User: The target is large ribosomal subunit protein uL18: MASTLTVRKSLSDRAKARARRQARGRKKIFGTVERPRMVVTRSSKHVFVQVIDDVAGNTLVSASTMEAELREMSGDKTAKAARVGTIIGERAKAAGITKVVFDKAGNQYHGRIAALADAAREAGLDF

The starting binder is a nanobody: QVQLVESGGGLVRTGGSLRLSCAASGSTLEIAAWKWYRQAPGLQREWIATILHNGVARYASSVEGRFTGSRENEETVYLYLNNLEPEDTAVYYCEVIYFLPGLSYWGQGTQVTVSS

Here is the predicted structure of the unmutated complex.
């Protein structure tokens, strides 16, 4: 059996592409309580970031462009993604988390994802 | 009002398969993730799978390779349980996590029983 996540035939073409991207990264992306996994989920309108302990499967902190501050904020989606990056960095630090493993969950590292990641680093997260 | 229904549980022999479903309705918010848990009698609830909005899935080591999660649409996910063993006997729960921190809903659970 291959050491990577197997792409399933029953998935849509989009889901298959995401599964393949995840499989390439998954072997090196695993979060623990000491160094949790910071994963970004994106829709056309919003981003959601979670910091997860993969051993227990628990979300330790999270942030989203759906939060009231971000919904009321002026600026484009990239500016809002950056603000979410700052917020998750602050929440992580308040929870005693300074180091994470970044998981872009099959998304490309540019645009909103890059803005979020850059802001999270600037807020003090090591990854 | 959000309504979340797990279904598809039942009695199956060792080595058998089941398909669980988790259907959410009643909210205009986008779902960010679906998480599956199970709880055997007398034990703590155990996380077993997460399916993200984009269809990407991760699994607990105890079920990886045997269980497969897939998103059917914006409101429904399936969890395929394959090669079931008696230790897989539990109530299976789905948690729907919205694109808003702290906002999630749980179903009532669906019983899976695996006989020898």
């Amino acid at each position: 059996m291959a050491s990577t996540l197997t792409v399933r035939k029953s998935l849509s073409d989009r889901a298959k592409a995401r599964a393949r991207r995840q499989a390439r990264g998954r072997k090196k992306i695993f979060g623990t309580v000491e160094r949790p996994r910071m994963v970004v989920t994106r829709s056309s309108k919003h981003v959601f970031v979670q910091v997860i302990d993969d051993v227990a499967g628990n979300t330790l902190v999270s942030a989203s462009t759906m939060e009231a501050e971000l919904r009321e904020m002026s600026g484009d989606k990239t500016a809002k993604a950056a603000r979410v990056g700052t917020i998750i960095g602050e929440r992580a630090k308040a929870a005693g988390i300074t180091k994470v493993v970044f998981d872009k969950a099959g998304n490309q590292y540019h645009g909103r994802i890059a803005a979020l990641a850059d802001a999270a680093r600037e807020a003090g997260l090591d990854f | 009002q959000v309504q979340l229904v797990e279904s598809g549980g039942g009695l199956v022999r060792t080595g058998g398969s089941l398909r669980l479903s988790c259907a959410a309705s009643g909210s205009t918010l986008e779902i960010a993730a679906w998480k599956w848990y199970r709880q055997a009698p007398g034990l703590q609830r155990e996380w077993i799978a997460t399916i993200l909005h984009n269809g990407v899935a991760r699994y607990a080591s105890s079920v990886e390779g045997r269980f497969t999660g897939s998103r059917e649409n914006e409101e429904t996910v399936y969890l395929y349980l394959n090669n079931l063993e008696p230790e897989d006997t539990a109530v299976y729960y789905c948690e729907v996590i919205y694109f808003l921190p702290g906002l999630s809903y749980w179903g009532q659970g669906t019983q899976v029983t695996v006989s020898s």

Where do they meet?

Expert: Mainly along the target's strands and adjoining loops. In the binder's CDR3, I97, F99 and P101 gather around target F48, while L100 lies against target M66 and E67. In CDR2, R58 forms salt bridges with target D54 and D103. Numbering is sequential along each chain and follows no antibody scheme. All structures and binding effects here are computed, not measured.

User: Would L100->R strengthen how the binder grips the target? The leucine touches target M66 and E67.

Expert: No, it is predicted to weaken the grip, so the starting design stays. The mutant has no reliable pose, but a long, charged arginine may be a poor substitute for leucine against the greasy methionine.

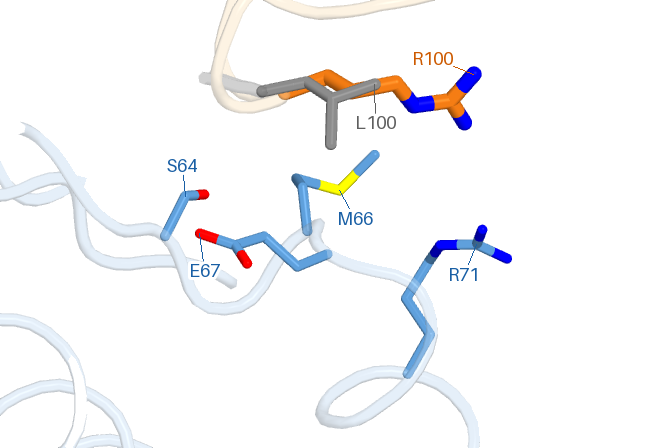
L100->R overlaid on the earlier pose, with the old side chain gray, the new one orange, and target S64, M66, E67 and R71 blue. Each close-up shows one of several predicted models, with close polar atoms joined by dashes; some don't hold up in repeat predictions, and the text doesn't count them.

User: Is L100->D, replacing that same leucine, predicted to be the better binder?

Expert: No, it is predicted to be worse. Its contacts are uncertain, though aspartate offers target M66 little nonpolar surface and could be repelled by target E67.

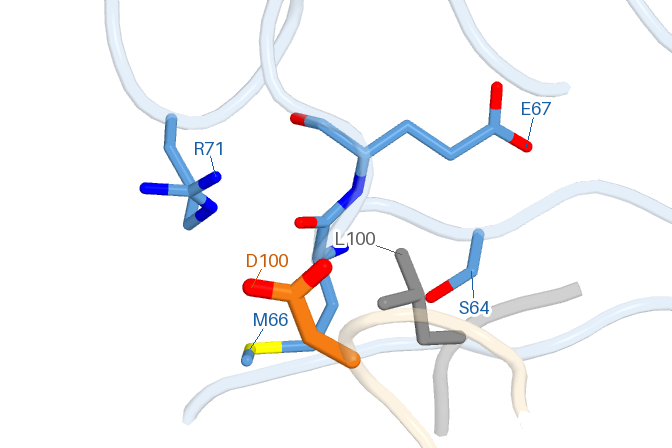
L100->D overlaid on the earlier pose, beside target S64, M66, E67 and R71.

User: Can I order L29->R without worrying about losing binding? This CDR1 leucine only grazes target M66.

Expert: No, binding is expected to drop. The mutant cannot be placed with confidence, and so faint a contact does not explain the loss. The leucine may help shape its own loop.

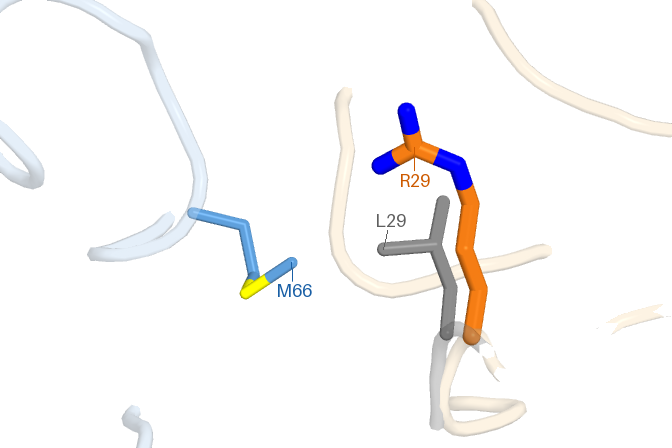
L29->R near target M66.

User: Compared with the running best, does H53->N with Y98->F improve binding? H53 in CDR2 rests on target T41 and S43, and Y98 in CDR3 just brushes target F48.

Expert: Yes, predicted binding improves, and this becomes the running best. The binder shifts position, with N53 lightly touching target T41 and R42 and F98 still skimming target F48. The mutations shrink one side chain and remove a hydroxyl from the other, which might let the binder settle better, but neither can be credited alone.

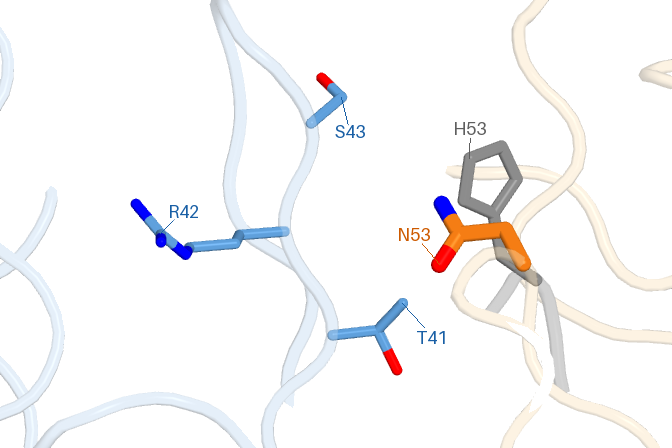
H53->N beside target T41, R42 and S43.

User: Tag N54->S with L100->Y as better, worse or tie. N54 in CDR2 hydrogen-bonds to the backbone of target A105, and L100 lies against target M66 and E67.

Expert: Worse, by a large predicted margin. No dependable pose emerges. Serine may be too short to keep the hydrogen bond, or tyrosine too bulky for the leucine's place, and this pair cannot separate the two.

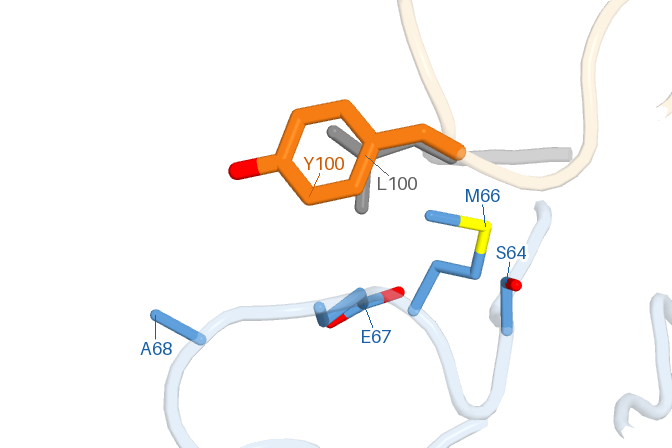
L100->Y beside target S64, M66, E67 and A68.

User: Would Y59->M with L100->F strengthen the grip? Y59 in CDR2 has no lasting target contact, whereas L100 has target M66 and E67.

Expert: No, the modelled grip is far weaker, and the binder's placement is unclear. Phenylalanine keeps position 100 hydrophobic, so shape may matter there as well as greasiness, though the mutation at 59 could share the blame.

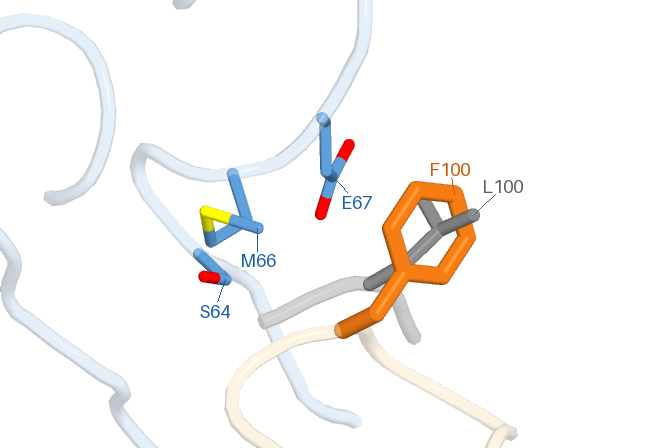
L100->F beside target S64, M66 and E67.

User: Is F98->Y with L100->P predicted to be the better binder? F98 skims target F48, and L100 again gives up its place on target M66 and E67.

Expert: No, it is predicted to be far worse, with no trustworthy pose. Tyrosine merely restores the starting residue at 98, so suspicion falls on proline, which shortens the reach at 100 and constrains the backbone. Its effect is not isolated, however.

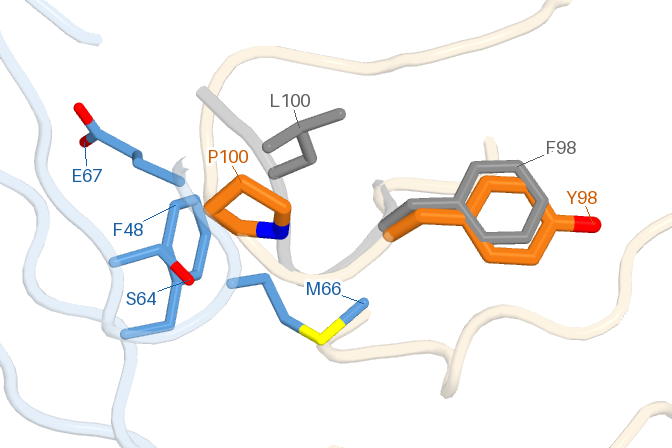
L100->P and F98->Y overlaid on the earlier pose, with target F48, S64, M66 and E67.

User: Can I order P101->L without risking binding? This CDR3 proline nestles against target F48, S62, A63, S64 and E67.

Expert: No, binding is expected to fall sharply. The new contacts cannot be read reliably. Proline's compact ring probably fits closely here while holding the loop's bend, and leucine would disturb both roles.

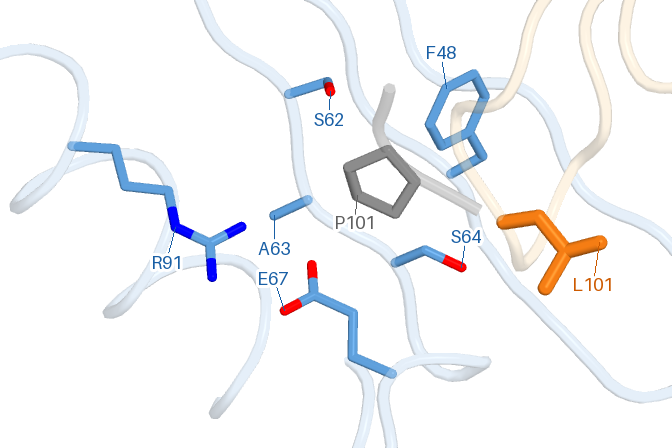
P101->L overlaid on the earlier pose, among target F48, S62, A63, S64 and E67.

User: Against the running best, does R58->F improve binding? Here R58 forms a salt bridge with target D54, hydrogen-bonds to the backbone of target I29, and lies against target R37 despite their like charges.

Expert: No, computed binding declines steeply, and no convincing pose remains. Phenylalanine removes the like-charge pairing but can form neither the salt bridge nor the hydrogen bond. Those polar links probably outweigh any repulsion from target R37.

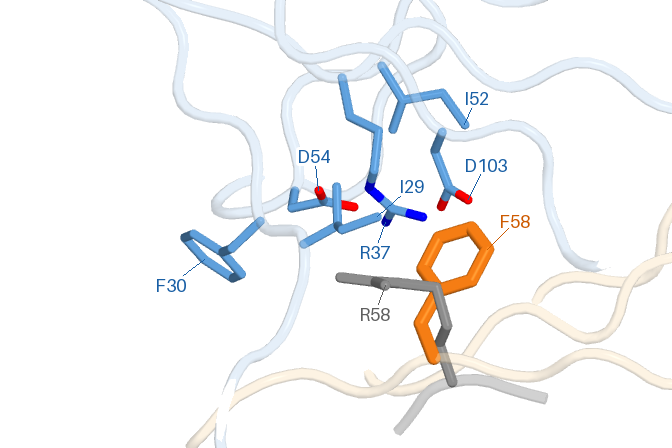
R58->F among target I29, F30, R37, D54 and D103.

User: Tag I97->Y as better, worse or tie. This CDR3 isoleucine presses on target F48.

Expert: Worse, and greatly so in the prediction. The mutant's position is unresolved. An aromatic partner for target F48 sounds attractive, but tyrosine may be too large for a space that suits a compact, branched side chain.

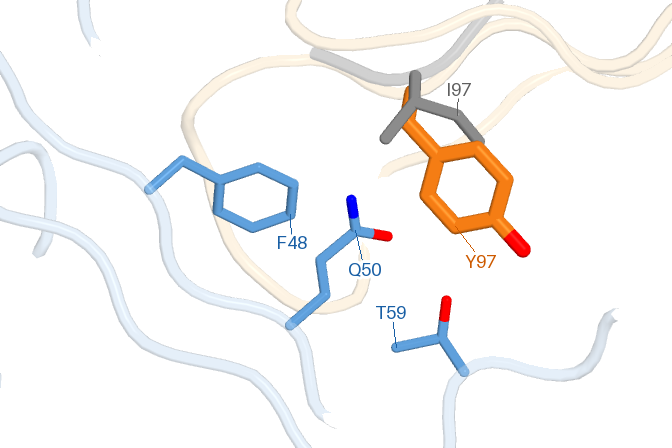
I97->Y beside target F48, Q50 and T59.

User: Would P101->V strengthen the grip? It puts a smaller residue than leucine where proline meets target F48, S62 to S64 and E67.

Expert: No, the predicted grip is much weaker, again without a clear pose. Valine is close to proline in size, which suggests that the ring's shape or its hold on the backbone matters beyond bulk.

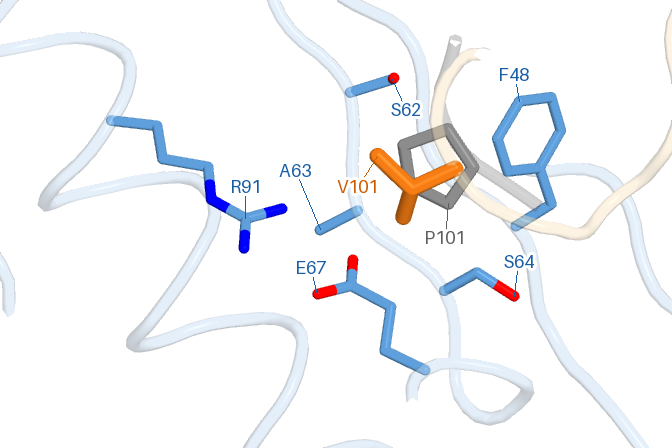
P101->V overlaid on the earlier pose, among target F48, S62, A63, S64 and E67.

User: Is Y59->W predicted to be the better binder? The tyrosine makes no consistent contact with the target.

Expert: No, it is predicted to be comparable, so the running best keeps Y59. Tryptophan finds no steady partner either, which may be why exchanging one aromatic for another changes little.

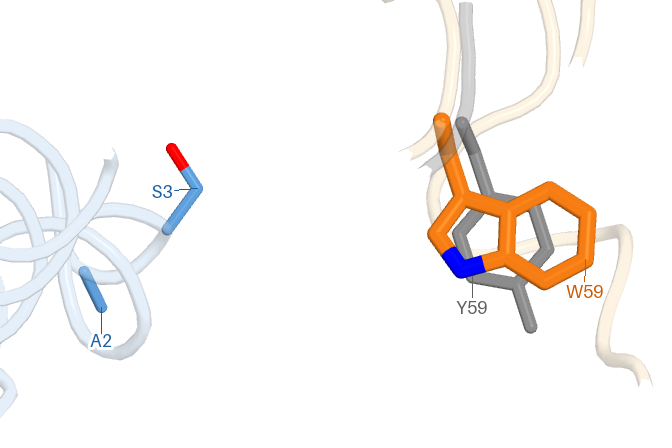
Y59->W with target A2 and S3.

User: Can I order F98->M without worrying about losing binding? F98 has only a glancing contact with target F48.

Expert: Yes, binding is predicted to improve, and M98 joins N53 in the running best. The pose shifts, yet methionine also only grazes target F48, so the contacts do not explain the gain. A flexible side chain might let CDR3 sit more comfortably.

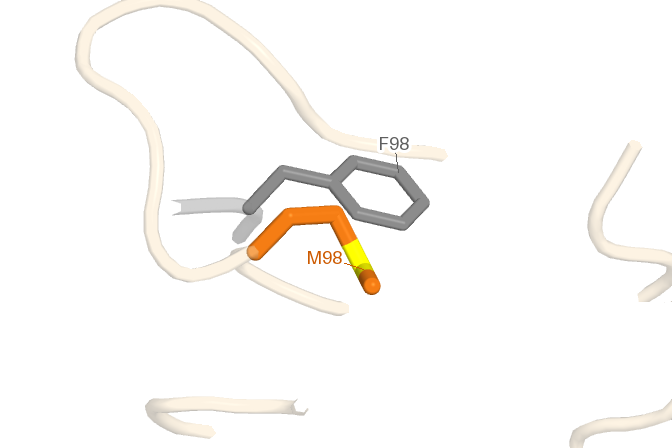
F98->M, with no target residue near enough to be drawn.

User: Compared with that running best, does L100->D with P101->A improve binding? Between them, the old residues cover target F48, S62 to S64, M66 and E67.

Expert: No, modelled binding declines heavily, and the binder cannot be reliably placed. The pair probably sacrifices both nonpolar contact and loop stiffness, though each mutation's share is unknown.

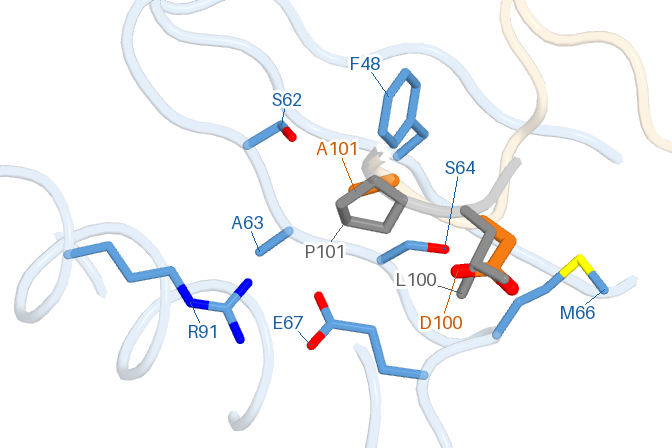
L100->D and P101->A overlaid on the earlier pose, with target F48, S62, A63, S64, M66 and E67.

User: Tag L100->D alone, now next to M98, as better, worse or tie. The leucine still rests on target M66 and E67.

Expert: Worse, with a large predicted loss. The binder moves, and D100 loses target E67 and scarcely reaches target M66. That fits lost hydrophobic packing plus charge repulsion, and shows that aspartate is costly even with P101 intact.

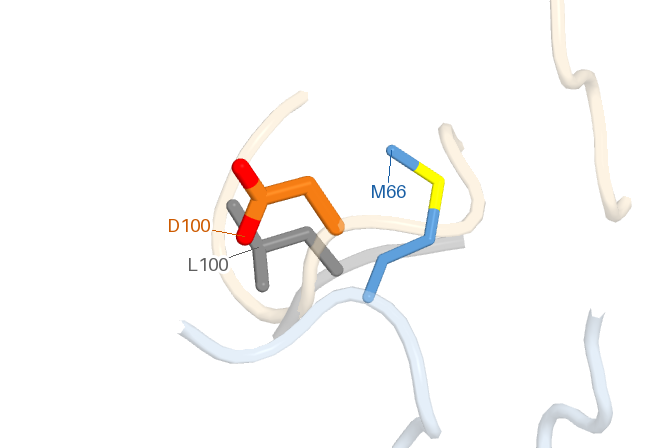
L100->D near target M66, with the old binder overlaid on the new pose.

User: Would Y59->Q strengthen the grip? Y59 still has no steady partner on the target.

Expert: Yes, it strengthens predicted binding, and Q59 is carried into the running best. Glutamine makes light contact with target R26. A slimmer, flexible polar side chain may suit that charged neighbour better than tyrosine or tryptophan does, but such a slight touch is thin evidence.

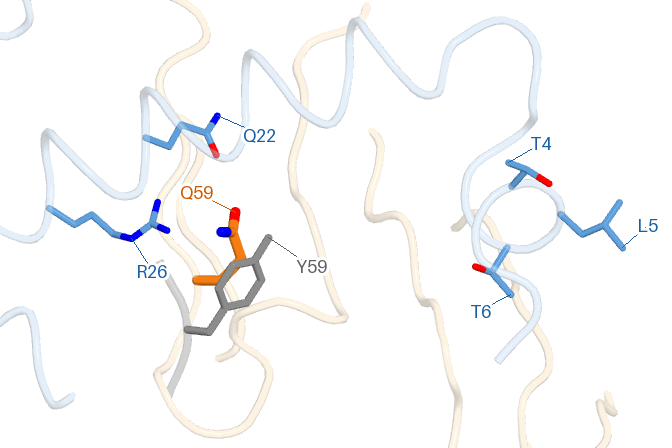
Y59->Q with target T4, L5, T6, Q22 and R26.

User: Is P101->L predicted to be the better binder with M98 and Q59 in place? The proline still sits against target F48, S62 to S64 and E67.

Expert: No, it is predicted to be far worse, and the running best stands. No firm pose appears, suggesting that the gains elsewhere do not relieve the loop's dependence on proline.

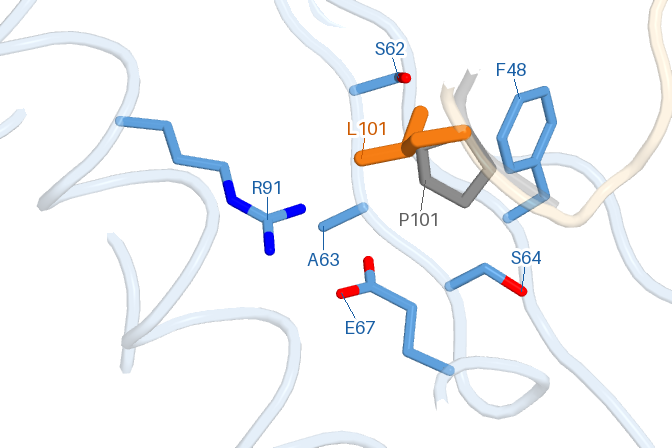
P101->L overlaid on the earlier pose, with target F48, S62, A63, S64, E67 and R91.

User: Which design is best overall?

Expert: The one carrying H53->N, Y59->Q and Y98->M relative to the start: QVQLVESGGGLVRTGGSLRLSCAASGSTLEIAAWKWYRQAPGLQREWIATILNNGVARQASSVEGRFTGSRENEETVYLYLNNLEPEDTAVYYCEVIMFLPGLSYWGQGTQVTVSS

It is predicted to bind far better than the starting nanobody, with moderate confidence in the modelled interface.

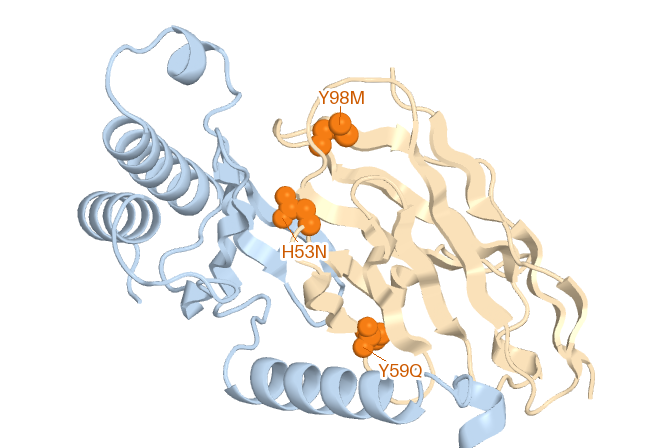
The whole final complex, with the target pale blue, the binder pale orange and the side chains that differ from the start as orange spheres.

User: What does this target want from a binder?

Expert: The predictions favor a closely fitting hydrophobic CDR3: branched I97 and rigid P101 against target F48, and L100 against target M66 and E67. Binder F99, never mutated here, spreads across the target's T41 to S43 and H46 to F48 and makes a backbone hydrogen bond to target S64.

They also favor a positive, hydrogen-bonding side chain at binder position 58, where arginine links to target D54, D103 and the I29 backbone. Binder E30, K35 and N54 add hydrogen bonds to target S43 and the backbones of G57 and A105, respectively, although none is tested alone.

The predicted room for improvement lies at the binder's lighter contacts, with flexible methionine at 98, polar glutamine at 59 and possibly the smaller asparagine at 53. The predictions argue against charge at 100, arginine at 29, aromatic replacements at 58 or 97, and giving up P101. Aromatics and proline at 100 also look unfavorable, though that evidence comes only from double mutants.